Binder variants against a DUF2185 domain-containing protein from Bacillota

Target sequence: MTFAFKDAPNTACIVCHHVLAGKNPITFISHDEEDGMWQFLCSEDHTGEDARLISLAEAFKLDASIGQVADIPCGYAVERKDGLAGWKSCPA

Starting minibinder: QPSERRLIRAIFEREGDILIIYIKNLKTGKEKIVKINLDKYDKHVKNPELSKEILEEIQEEYEKYLQ

Modelled complex:
Amino acid sequence: MTFAFKDAPNTACIVCHHVLAGKNPITFISHDEEDGMWQFLCSEDHTGEDARLISLAEAFKLDASIGQVADIPCGYAVERKDGLAGWKSCPA
Amino acid sequence: QPSERRLIRAIFEREGDILIIYIKNLKTGKEKIVKINLDKYDKHVKNPELSKEILEEIQEEYEKYLQ
């Protein structure tokens, strides 16, 4: 599987522990303006304690479909209904 | 104004052999600083490019400060 992000594969990103544990699909992706971080979250209501730092390569291994939106610029976000649906823009 | 869906802000800086991560919990506004000594690793990458071993240590230090 070809790594789709322009960022280096060892770039840090944020997932929720639900995604990291394989319990829930990624349904929200942001490319953050302030720090350039990528966040890959499920649909749960989250707190900051849910955040986990992993590499982009690890996030891509968890769910290669995030590569479909690897080119969204900083300050943009996308969401989808479930792990099988297509991505659509949402407020960042 | 950060999105309400976001969890944390993390800013990486490097000073010599010390990697400094400024973490802000976006839900509470609490801030933490994590410092990792890169001297003990065979490979170093500049932020944002970090080795798997360094990211694992960052995660371990971050988990100590999750509150």

All structures and binding effects described here are computed, not measured.

1. The first mutant changes binder isoleucine 58 to methionine and tyrosine 62 to isoleucine, both in the helix. Ile58 grazes target Leu53, while Tyr62 touches target Ala51 and hydrogen-bonds to the Gly48 backbone. Predicted affinity declines from the running best, the starting design. No reliable pose emerges; losing the tyrosine hydroxyl may contribute.

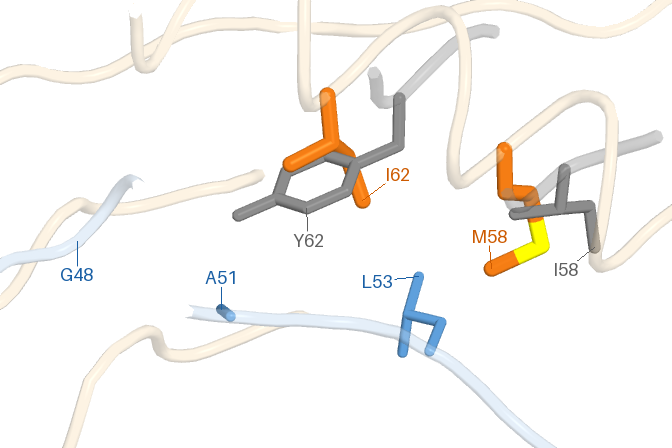
Isoleucine 58 to methionine and tyrosine 62 to isoleucine (old side chains gray, new orange), with target Gly48, Ala51 and Leu53 in blue. The close-ups each come from a single predicted structure, whose polar contacts are dashed; the text goes by what most predictions agree on, which may be fewer bonds.

2. This mutant changes alanine 10 to tyrosine in the first strand and serine 51 to lysine in a loop. Ala10 touches target Met37 and makes a backbone hydrogen bond to Asp35; Ser51 brushes target Asn10. Modelled binding is far weaker than that of the running best. The pose is uncertain, but a bulky ring could crowd the strand.

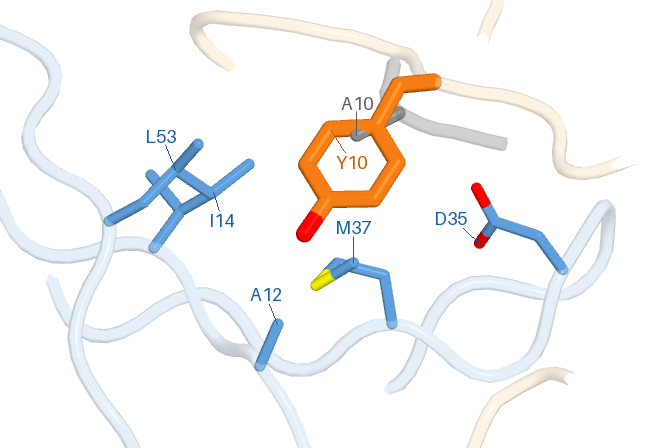
Alanine 10 to tyrosine, with target Asp35 and Met37.

3. Two loop replacements change arginine 5 to leucine and leucine 50 to glutamine. Arg5 rests on target Phe28 and forms a salt bridge with Glu79; the Leu50 backbone hydrogen-bonds to target Asn10. The mutant should bind far less avidly. Its contacts are unresolved, though leucine cannot keep the salt bridge.

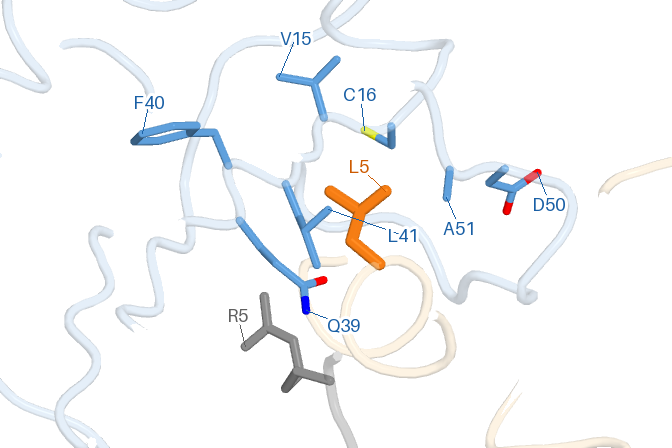
Arginine 5 to leucine, overlaid on the earlier pose, with target Gln39 and Leu41.

4. Next come serine 51 to glutamine and leucine 55 to tryptophan. Ser51 lightly touches target Asn10, and helical Leu55 lies against target Ala12 and Ser55. The pair makes for a worse predicted binder. Tryptophan may be too large here, although no dependable pose confirms this.

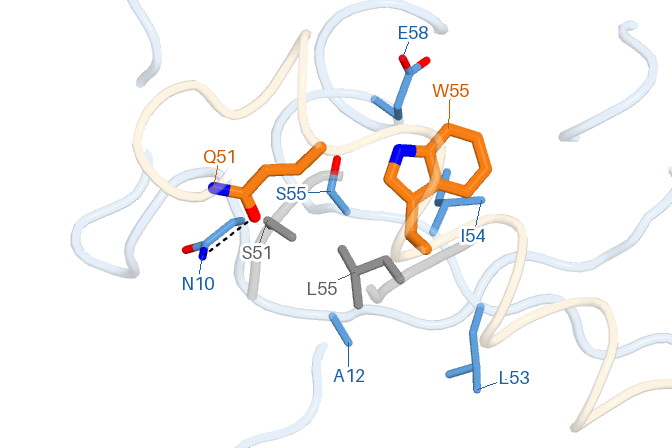
Serine 51 to glutamine and leucine 55 to tryptophan, with target Asn10, Ala12 and Ser55.

5. Changing arginine 5 to lysine alters the residue that meets target Phe28 and Glu79. Binding is likely to be comparable, and the starting design remains the running best. Lysine keeps both contacts, including the salt bridge, suggesting that either long, positive side chain serves.

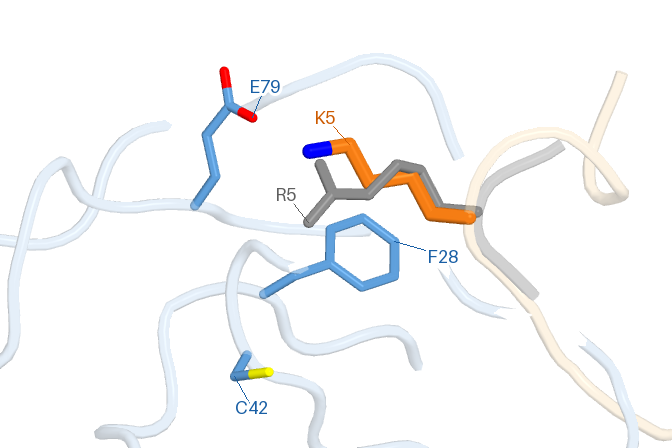
Arginine 5 to lysine, with target Phe28 and Glu79.

6. Leucine 50 to proline alters the loop residue whose backbone bonds to target Asn10. Versus the running best, the mutant is predicted to bind worse. Its placement is uncertain, but proline restricts the backbone and lacks an amide hydrogen, which could disturb that bond.

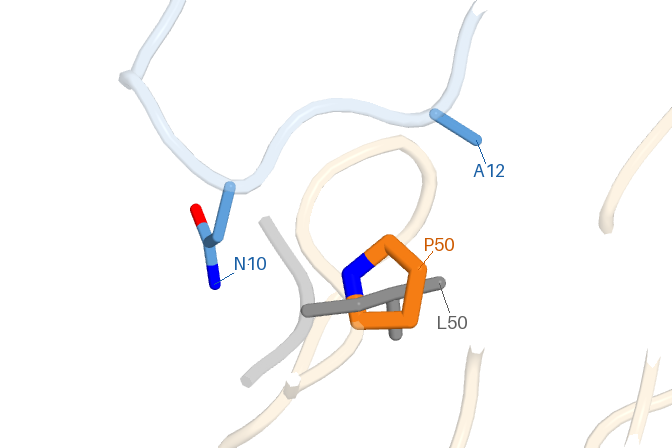
Leucine 50 to proline, with target Asn10 and Ala12.

7. This mutant changes glutamine 59 to phenylalanine in the helix. Gln59 contacts target Arg52 and hydrogen-bonds to the Leu53 backbone. Computed affinity falls below that of the running best. New contacts cannot be assigned, but the ring's inability to make that hydrogen bond is a plausible cause.

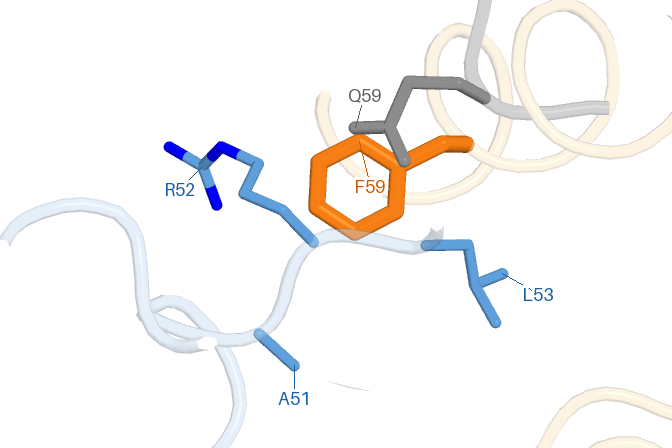
Glutamine 59 to phenylalanine, overlaid on the earlier pose, with target Arg52 and Leu53.

8. Glutamine 59 to asparagine shortens the same side chain beside target Arg52 and Leu53. Modelled binding is far stronger, and this mutant becomes the running best. Asn59 keeps both interactions and also nestles against target Leu53. Binder Ile8, Phe12 and Glu63 gain contacts with target Gly48, Met37 and Arg52, respectively, while binder Tyr62 leaves target Ala51. The shorter amide may let the helix sit closer.

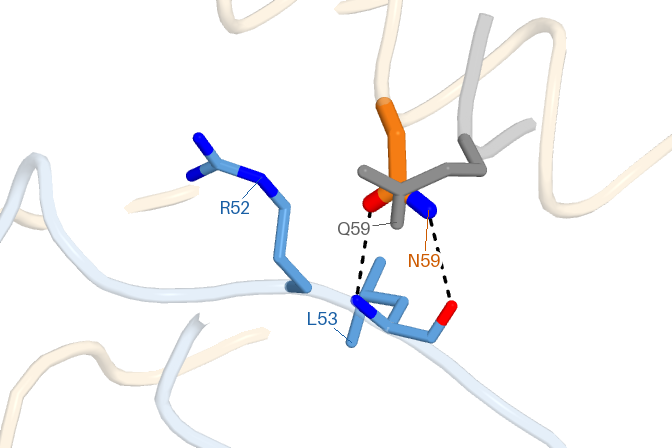
Glutamine 59 to asparagine, with target Arg52 and Leu53.

9. The replacements are serine 3 to arginine and isoleucine 8 to glutamate. Loop residue Ser3 touches target Ala92; Ile8, in the first strand, contacts target Ile14, Gly48 and Ala51 and makes a backbone hydrogen bond to Gln39. The mutant should bind far less avidly. No trustworthy pose results, but burying a charge in this nonpolar patch is probably costly.

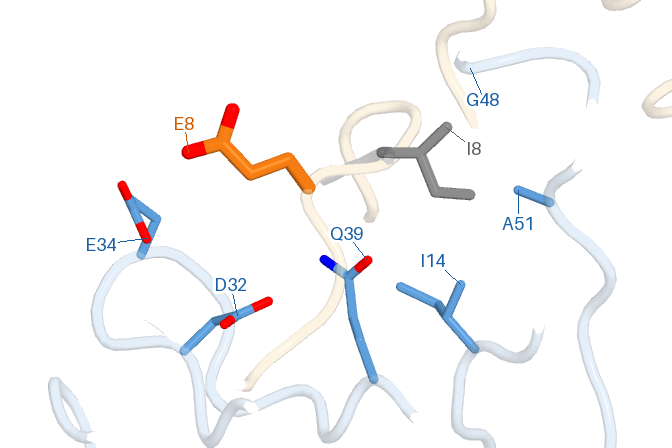
Isoleucine 8 to glutamate, overlaid on the earlier pose, with target Ile14, Gly48 and Ala51.

10. This mutant combines arginine 6 to serine with isoleucine 8 to tyrosine. Loop residue Arg6 contacts target Ser30, Asp32 and Gln39 and forms a salt bridge with Glu34; Ile8 covers the patch around target Ile14. The result is a far worse predicted binder. With the pose unsettled, lost charge pairing and crowding both remain possible causes.

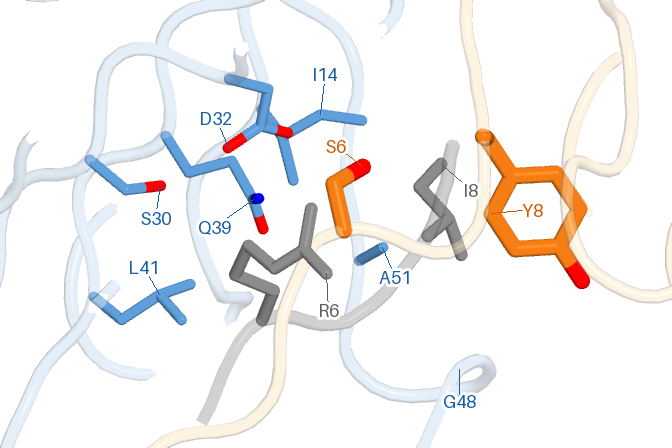
Arginine 6 to serine and isoleucine 8 to tyrosine, with target Ile14, Asp32 and Gln39.

11. Leucine 7 to proline alters a loop residue that lies against target Cys16, Leu41, His46, Asp50 and Ala51 and bonds through its backbone to Gln39. Binding is likely to be far poorer. The new geometry is unclear, but proline could disrupt both the packing and the bond.

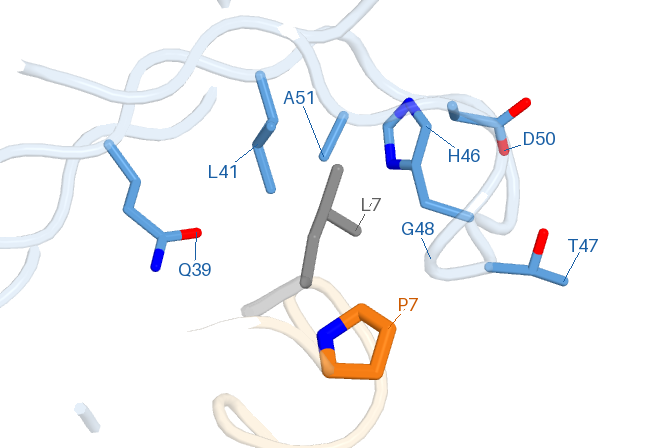
Leucine 7 to proline, with target Gln39, Leu41 and His46.

12. Here glutamate 49 to phenylalanine accompanies leucine 66 to glutamine. Binder Glu49, in a loop, has no lasting target contact; helical Leu66 touches the target's own Glu49. Versus the running best, the mutant is expected to bind far worse. It cannot be placed reliably, and the old contacts hardly explain so large a loss.

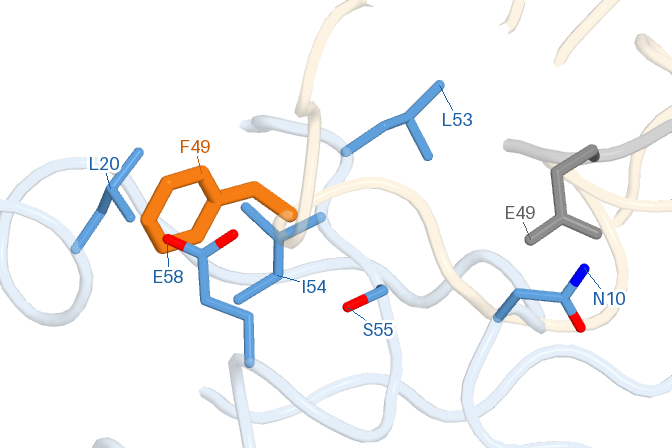
Glutamate 49 to phenylalanine, overlaid on the earlier pose, with target Asn10, Ile54 and Ser55.

13. Isoleucine 8 to histidine changes only the strand residue facing target Ile14, Gly48 and Ala51. Predicted affinity declines sharply from the running best. Although the pose is uncertain, a polar ring probably suits this patch less well than a branched hydrocarbon.

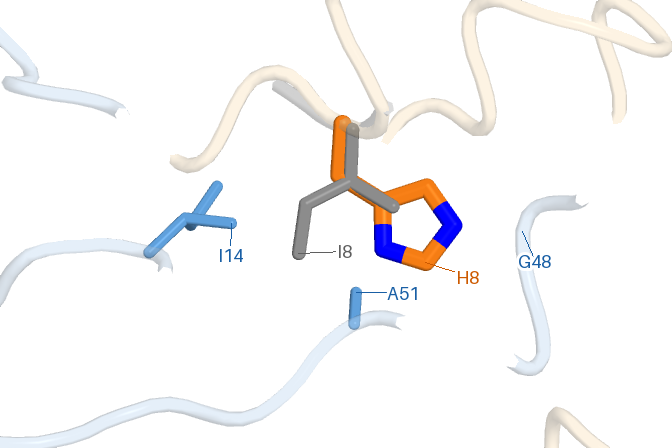
Isoleucine 8 to histidine, with target Ile14, Gly48 and Ala51.

14. Glutamate 49 to glutamine neutralizes a binder loop residue with no stable target partner. Modelled binding is on par with the running best, and the replacement is not kept. Gln49 reaches target Ala8 and Asn10, contacts that apparently add little.

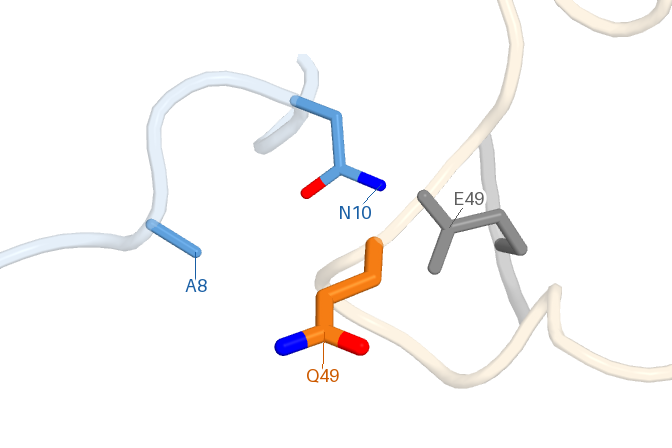
Glutamate 49 to glutamine, with the old binder overlaid on the new pose beside target Ala8 and Asn10.

15. This mutant changes asparagine 25 to aspartate in the second strand and proline 48 to lysine in a loop. Asn25 skims target Gly48 and Glu49; Pro48 makes no persistent contact. The mutant should bind far more avidly and becomes the running best. Asp25 touches target Gly48 and hydrogen-bonds to its backbone. Lys48 lies along target Thr11 and Met37, pairs backbone to backbone with Ala12, and hydrogen-bonds to the Asp35 and Gly36 backbones. Among other shifts, binder Lys27 gains a salt bridge with target Asp45, and binder Phe12 leaves target Ala12. Lysine supplies hydrogen-bond donors that proline lacks, which may help, but neither replacement is tested alone.

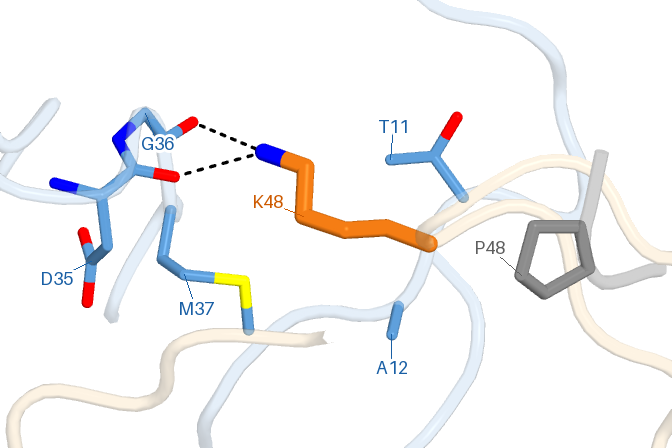
Proline 48 to lysine, with the old binder overlaid on the new pose beside target Thr11, Ala12, Asp35, Gly36 and Met37.

16. The replacements are leucine 7 to tyrosine and alanine 10 to leucine. Leu7 occupies the site around target Cys16 and Leu41, and the two binder backbones bond to target Gln39 and Asp35, respectively. The pair makes for a far worse predicted binder. Tyr7 gains target Thr47 and Gly48 but loses Cys16 and Asp50, while Leu10 meets target Ile14, Met37 and Leu53. Both backbone bonds disappear, suggesting that the added bulk displaces this segment.

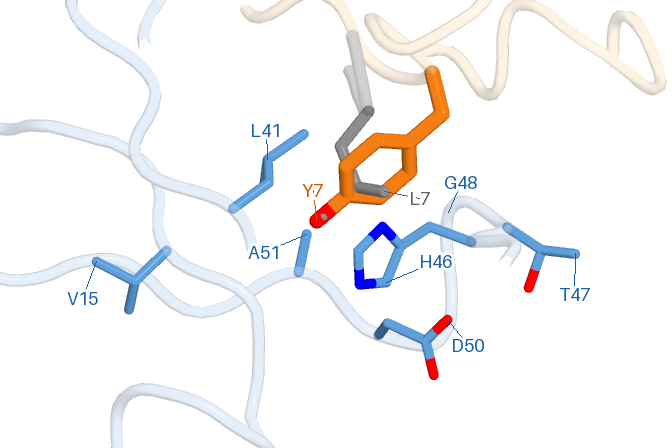
Leucine 7 to tyrosine, with target Leu41, His46, Thr47 and Gly48.

The best design overall is mutant 15, predicted to bind far better than the start. It carries asparagine 25 to aspartate, proline 48 to lysine and glutamine 59 to asparagine.

Final sequence: QPSERRLIRAIFEREGDILIIYIKDLKTGKEKIVKINLDKYDKHVKNKELSKEILEEINEEYEKYLQ

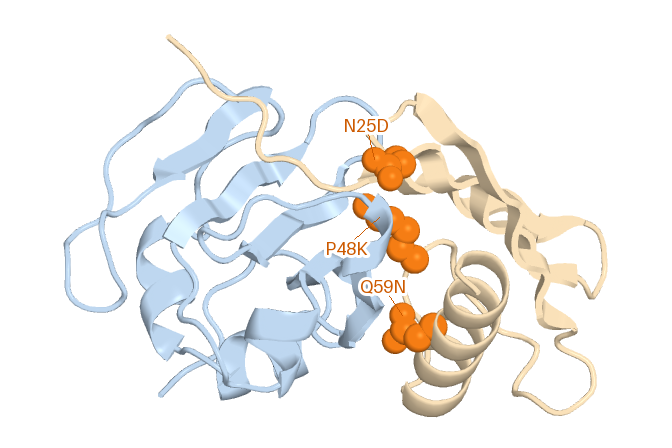
The final complex, with the target pale blue, the binder pale orange and side chains that differ from the start as orange spheres.

The predictions favor a binder whose residues 5 to 10 hold their backbone against target Gln39 and Asp35. Within this segment they favor arginine or lysine at position 5 for target Glu79, aliphatic Leu7 and Ile8 for the surface around target Leu41 and Ile14, and, judging only from paired replacements, Arg6 and a small residue at position 10. Elsewhere they favor polar side chains that reach the target backbone: Asn59 most clearly, Asp25 and Lys48 as a pair, and possibly Tyr62. They disfavor proline at binder positions 7 and 50, histidine at 8 and phenylalanine at 59. Less certainly, they also argue against a negative charge at 8 and extra bulk at 7, 8, 10 or 55.